The target was a peptidase M41 domain-containing protein from Streptomyces.

Target sequence: MTTELARLRIRDCLAFDDRQYLLFTAVHEAGHAVAGAATGDFWMGETVLTIHPGALTDAYTEVSWGDIRTQLVYLPGGELAQMRWLHEQRLWTAMRGRATRNAALHDHAALRSLGFDWRARHAAAQEADAHLARHWSAVLDVAGRLAAAGRISGDEVCEVMNHHLFAP

Starting nanobody, numbered sequentially along the chain: QVQLQESGGGLVQAGGSLRLSCAASGSISSRSATGWYRQAPGKQRELVAAISSRDRTHYANSVKGRFTISRDNAANTVYLQMNSLKPEDTAVYYCNVNSRGEYGPLEQYWGQGTQVTVSS

The predicted pose of the binder on its target:
């Protein structure tokens, strides 16, 4: 079974229309970007999100950080943001929850490869979730910009986060 | 396998300048960011400057206006021009290359470091 077929099956299990799927994937990348930026030891050049004809999304991100522990906070940010978004949008189902976890398997594999135990990974996931909760309006704003433009820079993410923290 | 070689460090008087180079050997993803980091004795390593594949740049607040990061793609080299150096800039400077693609592994490479010492 090809990786493309597995990804198509995940999308089928999500049962989103094209707009919902775009936002779902944009929220994943926004979650990574905001969780990372909130650590203060992280910089992103840009994230690019491309929709291919026939319905898969491709993304990449250029990142820099100084401490391997920053990756522990960054990596869970995508899936955590998607889970929060599903609940907030009243879109949660058990099938969508499983599909979201399956779509994040490479993030989980990267996280396990860092050599930290489950307690460290759990604590970092709690930190990531706290960053997402605090900056939730910024996550949504970043996701919307990414979905609309197909790309967003790390400077723009930081500007959005600052705006939401300091807005009246 | 990618190897990064820093050079250009040394001893300099406060107010002076140095230019650091990070030369890469091997194939690096065109979707990667290069960063300069520094670590002073007893301190954690910190990001100093970074440059994206599209030449977007970032600087730590402590070095803005004094340091400039640039890239020469033909030489496969990234530079850090450090002007108006202060004793607080004394550290080992490391270059680093990172990228992350969807469904791809993290790619991360570090150089061995070059010492910069700024005397007062």
């Amino acid at each position: 079974m090809t990786t493309e077929l597995a990804r198509l099956r995940i999308r089928d299990c999500l049962a989103f229309d094209d707009r919902q799927y775009l936002l779902f994937t944009a929220v994943h990348e926004a979650g990574h970007a905001v969780a990372g930026a909130a650590t203060g030891d992280f910089w992103m050049g840009e994230t690019v999100l491309t929709i291919h004809p026939g319905a898969l999304t491709d993304a990449y991100t250029e990142v820099s950080w100084g401490d391997i522990r920053t990756q522990l906070v960054y990596l869970p940010g995508g899936e955590l943001a998607q889970m929060r978004w599903l609940h907030e949008q009243r879109l949660w189902t058990a099938m969508r929850g499983r599909a979201t976890r399956n779509a994040a398997l490479h993030d989980h594999a990267a996280l396990r490869s860092l050599g930290f135990d489950w307690r460290a990974r759990h604590a970092a996931a709690q930190e990531a979730d706290a960053h997402l909760a605090r900056h939730w309006s910024a996550v949504l704003d970043v996701a919307g910009r990414l979905a609309a433009a197909g790309r967003i820079s790390g400077d723009e993410v930081c500007e959005v986060m600052n705006h939401h923290l300091f807005a009246p | 396998q990618v190897q990064l070689q820093e050079s250009g460090g040394g001893l300099v008087q406060a107010g002076g300048s140095l230019r650091l180079s990070c030369a890469a050997s091997g194939s690096i993803s065109s979707r990667s960011a290069t960063g300069w980091y520094r670590q002073a004795p007893g301190k954690q390593r910190e990001l100093v400057a970074a440059i994206s594949s599209r030449d977007r740049t970032h600087y730590a607040n402590s070095v803005k206006g004094r340091f400039t990061i640039s890239r020469d793609n033909a030489a496969n080299t990234v530079y850090l021009q450090m002007n108006s150096l202060k004793p607080e800039d004394t550290a080992v400077y490391y270059c680093n290359v990172n990228s992350r693609g969807e469904y791809g592994p993290l790619e991360q490479y570090w150089g061995q470091g070059t010492q910069v010492t700024v005397s007062s």

All structures and binding outcomes described here came from computation, and none was measured.

## Trial 1: Y103→W

The mutation Y103→W, in the binder's CDR3, was predicted to be tolerated, with no clear gain. Tyrosine had rested against target R7 and hydrogen-bonded through its backbone to target H106. The larger indole kept both interactions and also reached target I10 and A103. The site evidently had room for it, but the added contact brought no benefit, and the parent sequence was kept.

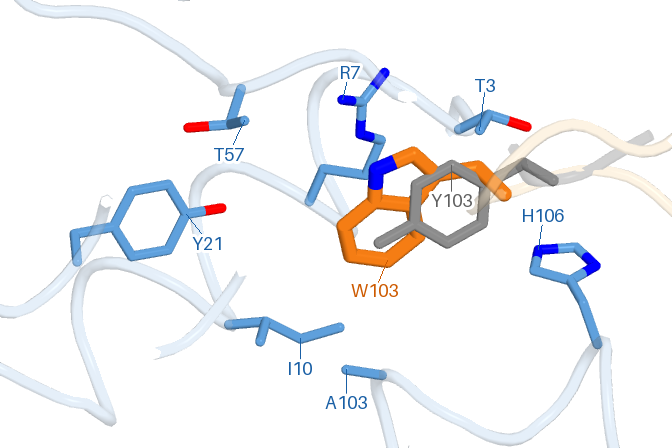
Y103→W near target R7, I10, A103 and H106, with the old side chain in gray, the new one in orange and target residues in blue. The close-ups each come from a single predicted structure, whose polar contacts are dashed; the discussion ignores those that don't recur across predictions.

## Trial 2: S52→D

In CDR2, S52→D was predicted to be harmless, leaving the parent sequence in place. Serine had only grazed target W43, G45 and E62. Aspartate packed against W43 but brought a negative charge close to E62, and binder A33 lost its contact with that glutamate. Better packing and charge repulsion may have offset each other.

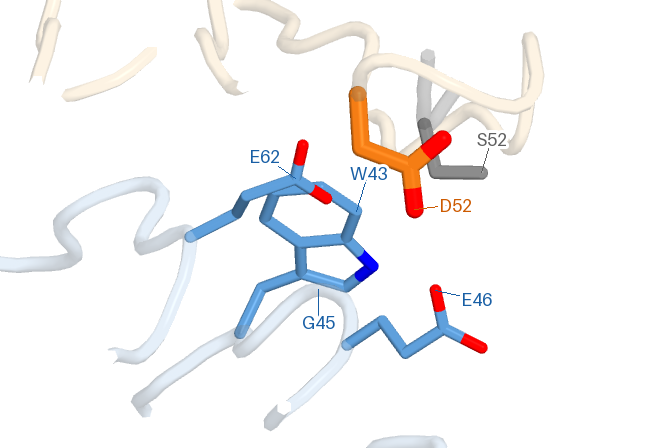
S52→D beside target W43, G45, E46 and E62.

## Trial 3: R56→G and Y103→K

Predicted affinity fell when R56→G in CDR2 was combined with Y103→K, and the pair was discarded. Glycine could not replace the arginine's salt bridge to target E46, while lysine put a positive charge where an aromatic ring had lain against target R7. Either could have hurt, but the variant had no reliable modelled pose in which to check.

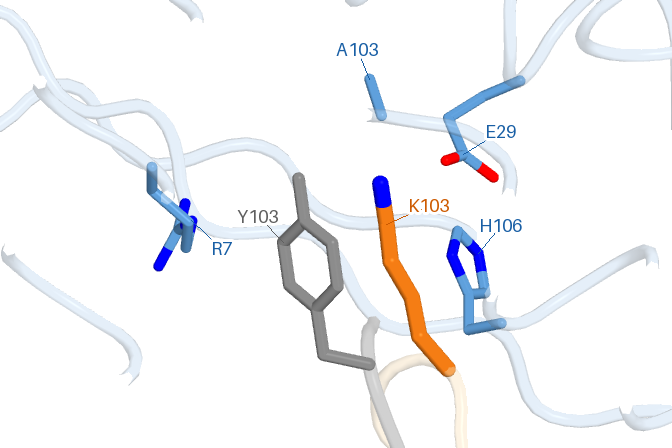
Y103→K near target R7, E29, A103 and H106.

## Trial 4: A33→V

The CDR1 mutation A33→V was computed to be favorable and entered the parent sequence. Alanine had touched only target E62, whereas valine also met W43 and V63, probably filling space over these neighboring strands. The binder's CDR2 adjusted too: S52 now packed against E62 and hydrogen-bonded to it, and R56 leaned on W43, although S53 lost its backbone hydrogen bond to E62.

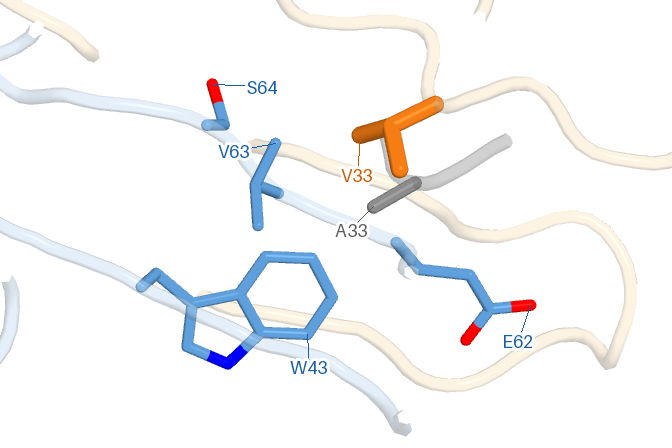
A33→V beside target W43, E62, V63 and S64.

## Trial 5: S52→N

S52→N was predicted to be severely damaging and was rejected. The binder's serine now lay against target E62 and shared a hydrogen bond with it. Asparagine can also donate hydrogen bonds, but its longer amide may not have suited that geometry. The model could not place this variant with confidence, so the explanation remained tentative.

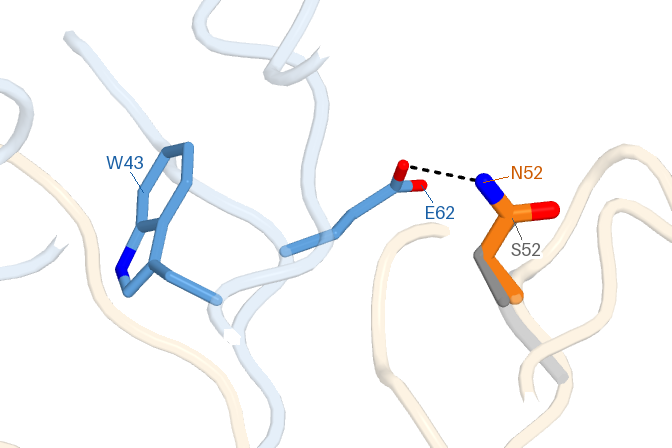
S52→N near target W43 and E62.

## Trial 6: S32→N, E102→G and Y103→W

With S32→N in CDR1 and E102→G and Y103→W in CDR3, predicted affinity rose, and all three mutations were carried forward. Binder N32 just brushed target E62, where serine had made no lasting contact. Binder E102 had sat at the edge of target D58, and glycine removed that like charge while forming a backbone-to-backbone hydrogen bond with target A59. Tryptophan kept the contact with target R7, added one with A103 and hydrogen-bonded through its backbone to H106.

Since Y103→W alone had been neutral in an earlier parent sequence, the glycine was a plausible contributor, but its effect was not isolated.

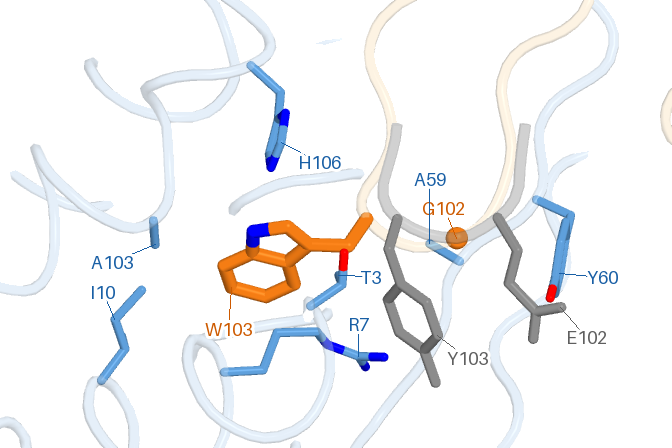
Y103→W and E102→G near target R7, I10, A59, Y60, A103 and H106.

## Trial 7: P105→G

P105→G, in CDR3, was predicted to be advantageous and joined the parent sequence. Proline and glycine both made only glancing contact with target H106, so the position's own contacts did not explain the gain. Removing the proline ring may have let the loop settle more easily. Binder R100 gained packing against target T61, while binder R31 moved away from target V48 and the like-charged R151, and binder V33 lost contact with target V63.

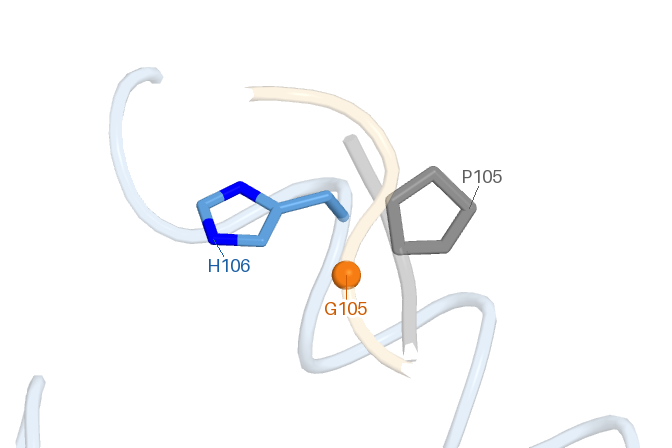
P105→G beside target H106.

## Trial 8: N98→D and G101→A

Two CDR3 mutations, N98→D and G101→A, were together computed to be strongly unfavorable and were dropped. Asparagine had hydrogen-bonded to the backbone of target V63. Aspartate, which lacks the amide donor, only skimmed V63, S64 and W65. Alanine, like the glycine before it, hardly met target A59, though it may have restricted the loop. Binder S52 and R56 also lost their hydrogen bond and salt bridge to target E62. The loss could not be assigned to either mutation alone.

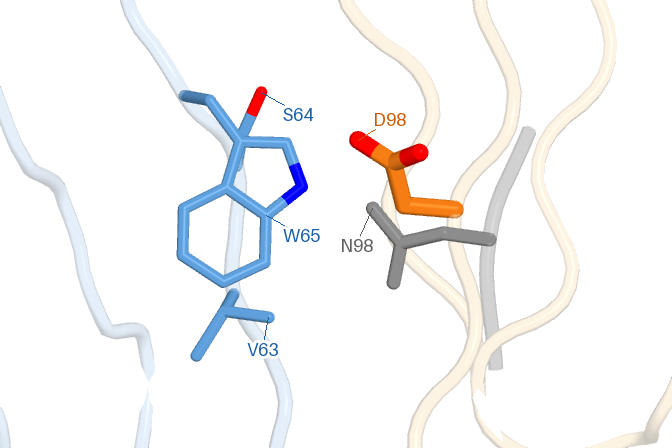
N98→D beside target V63, S64 and W65.

## Trial 9: R54→M, W103→Q and Q108→S

The combination of R54→M in CDR2 with W103→Q and Q108→S in CDR3 was predicted to be harmful, so the parent sequence stood. Methionine removed a positive charge near target R151 but made little contact of its own. Glutamine at binder position 103 touched target T3 in place of the tryptophan's partners, R7 and I10, and serine lost the hydrogen bond from binder Q108 to target Q71. These losses apparently outweighed new salt bridges from binder R31 and R100 to target E46 and E29, respectively.

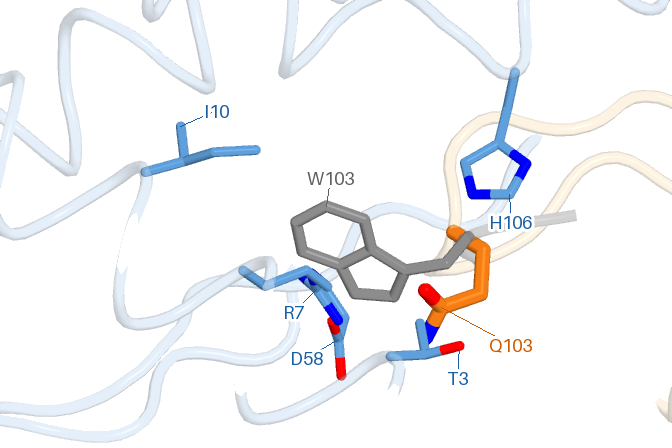
W103→Q near target T3, R7, I10, D58 and H106.

## Trial 10: S52→D

When S52→D was made in the current parent sequence, predicted affinity fell sharply, and serine was retained. Aspartate packed against target W43, G45 and E62, but replaced a hydrogen bond to E62 with a pairing of like charges. The binder also lost the salt bridge from R56 to E62 and the hydrogen bonds from N98 and Q108 to target V63 and Q71.

The same mutation had been neutral in trial 2, when serine had no such hydrogen bond to lose. Its cost thus seemed to depend on the surrounding interface.

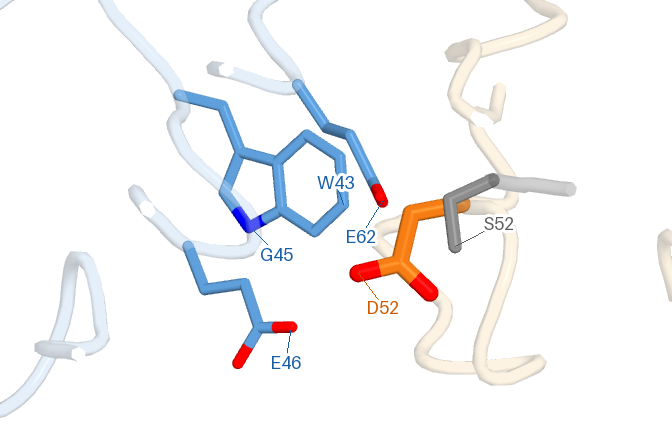
S52→D beside target W43, G45, E46 and E62.

## Trial 11: N98→S

N98→S was predicted to be very harmful and was not adopted. Serine still hydrogen-bonded to the backbone of target V63, so that bond alone did not account for the preference for asparagine. The shorter side chain may have shifted the binder in reaching its partner, since binder R56 lost both its packing on target E46 and its salt bridge to E62.

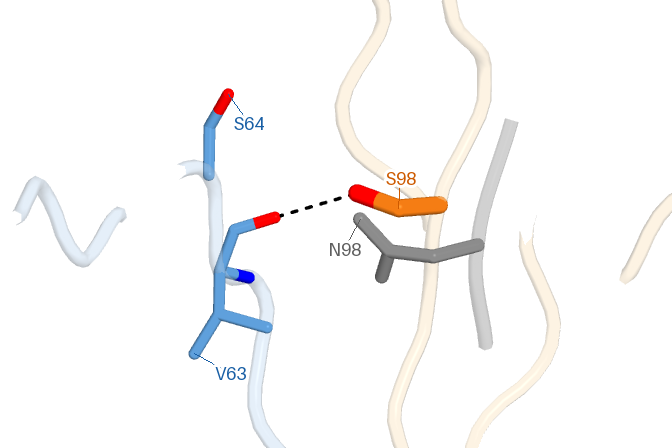
N98→S beside target V63 and S64.

## Trial 12: A50→G and S52→F

A50→G and S52→F, both in CDR2, were jointly predicted to be helpful and became part of the parent sequence. Phenylalanine gave up the serine's hydrogen bond to target E62 but spread across W43, M44, G45, E62 and V63. Glycine lost the alanine's contact with W43 and may have made room for the ring, although neither mutation was tried alone.

Binder S53 now hydrogen-bonded to E62 through both its backbone and its side chain, and framework L47 met W43, which binder V33 no longer touched. Broad nonpolar coverage seemed to suit these strands, with a neighbor supplying the glutamate's polar partner.

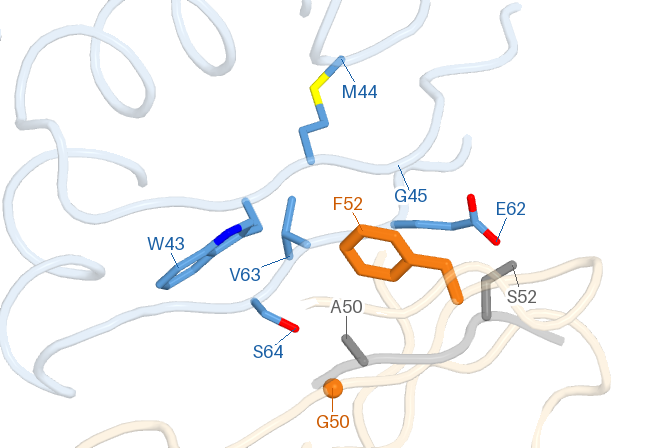
S52→F and A50→G near target W43, M44, G45, E62, V63 and S64.

## Trial 13: F52→I

F52→I was computed to be unfavorable, and phenylalanine stayed. Isoleucine still covered target W43, M44, G45 and E62 but fell short of V63. Binder R31, V33 and Q44 lost their packing against target Y60, E62 and R69, respectively, while binder N32 and S53 found new hydrogen bonds. The result suggested that the reach and flat shape of the ring mattered beyond its hydrophobicity.

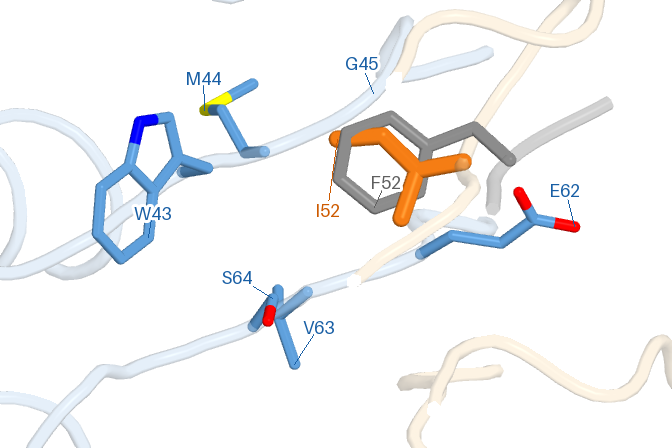
F52→I beside target W43, M44, G45, E62 and V63.

## Trial 14: G105→L

Predicted affinity fell with G105→L, and the mutation was set aside. Leucine packed against target H106, which glycine had scarcely reached, so the new contact did not explain the loss. Glycine had now outperformed both proline and leucine, suggesting that CDR3 needed backbone freedom or minimal bulk here.

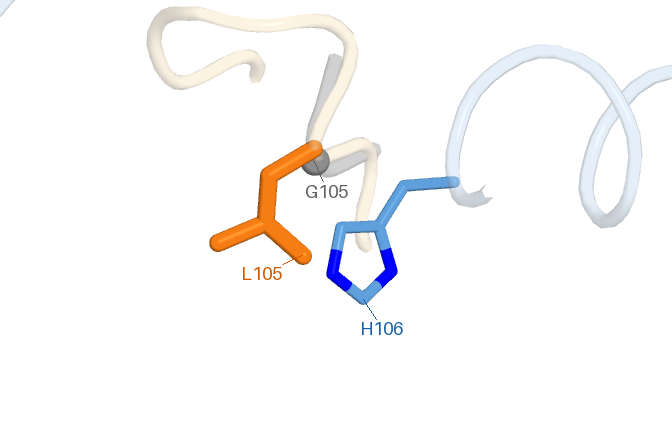
G105→L beside target H106.

## Trial 15: R31→Q, V33→R and S53→N

R31→Q and V33→R in CDR1, together with S53→N in CDR2, were predicted to be highly damaging and were rejected. Glutamine preserved the contact with target Y60, and asparagine kept the hydrogen bonds to target E62 while adding packing. Arginine at position 33 departed most from its predecessor, leaving E62 to lie against target S64 and hydrogen-bond to the V63 backbone.

Farther away, framework Y37 and Q44 lost their packing against target W65 and R69, and binder W103 lost a hydrogen bond to the backbone of target T57. The long arginine may have displaced the binder, but it was not tested separately.

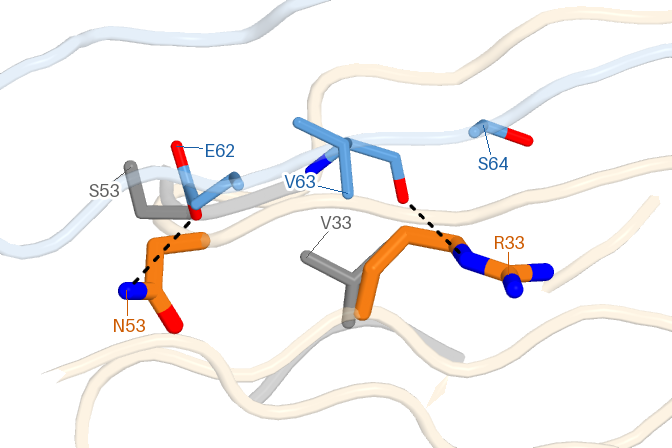
V33→R and S53→N near target E62, V63 and S64.

## The resulting design

The best design was the parent sequence established in trial 12, carrying S32→N, A33→V, A50→G, S52→F, E102→G, Y103→W and P105→G. Its predicted affinity was far above that of the starting nanobody, and its interface was modelled with confidence.

Final sequence: QVQLQESGGGLVQAGGSLRLSCAASGSISSRNVTGWYRQAPGKQRELVAGIFSRDRTHYANSVKGRFTISRDNAANTVYLQMNSLKPEDTAVYYCNVNSRGGWGGLEQYWGQGTQVTVSS

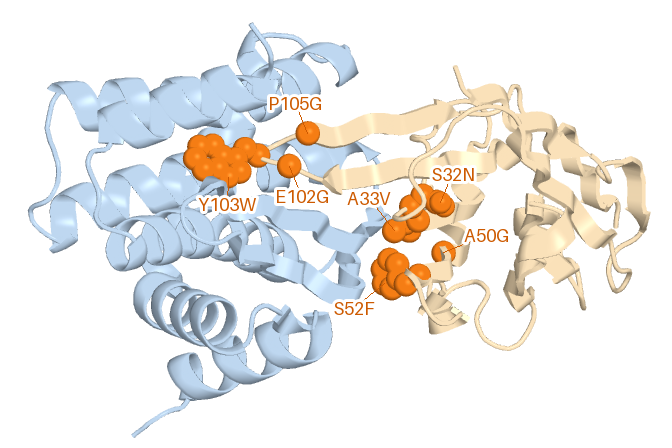
The final complex, with the target in pale blue, the binder in pale orange and side chains that differ from the start as orange spheres.

## What the predictions favored

The predictions favored a binder that followed the target strand from A59 to W65. Binder G102, R100 and N98 hydrogen-bonded to its backbone at A59, T61 and V63, and framework Y37 did so at W65. Framework L47 and R45 continued this pattern at target G66 and I68. Binder R100 also formed a salt bridge with target D107, although neither it nor these framework residues were varied.

Around target W43 and E62, the preferred arrangement was a compact valine at binder position 33, an aromatic ring at 52 paired with glycine at 50, and a hydrogen-bonding serine at 53. In CDR3, it was asparagine at 98, glycine at 102 and 105, and an aromatic residue at 103 against the target helix bearing R7 and I10.

The predictions argued against aspartate or asparagine at binder position 52 in the improved designs, isoleucine in place of its ring, serine at 98 and leucine at 105. Arginine at 33, aspartate at 98 and lysine or glutamine at 103 were also suspect, though each was tried only alongside other mutations.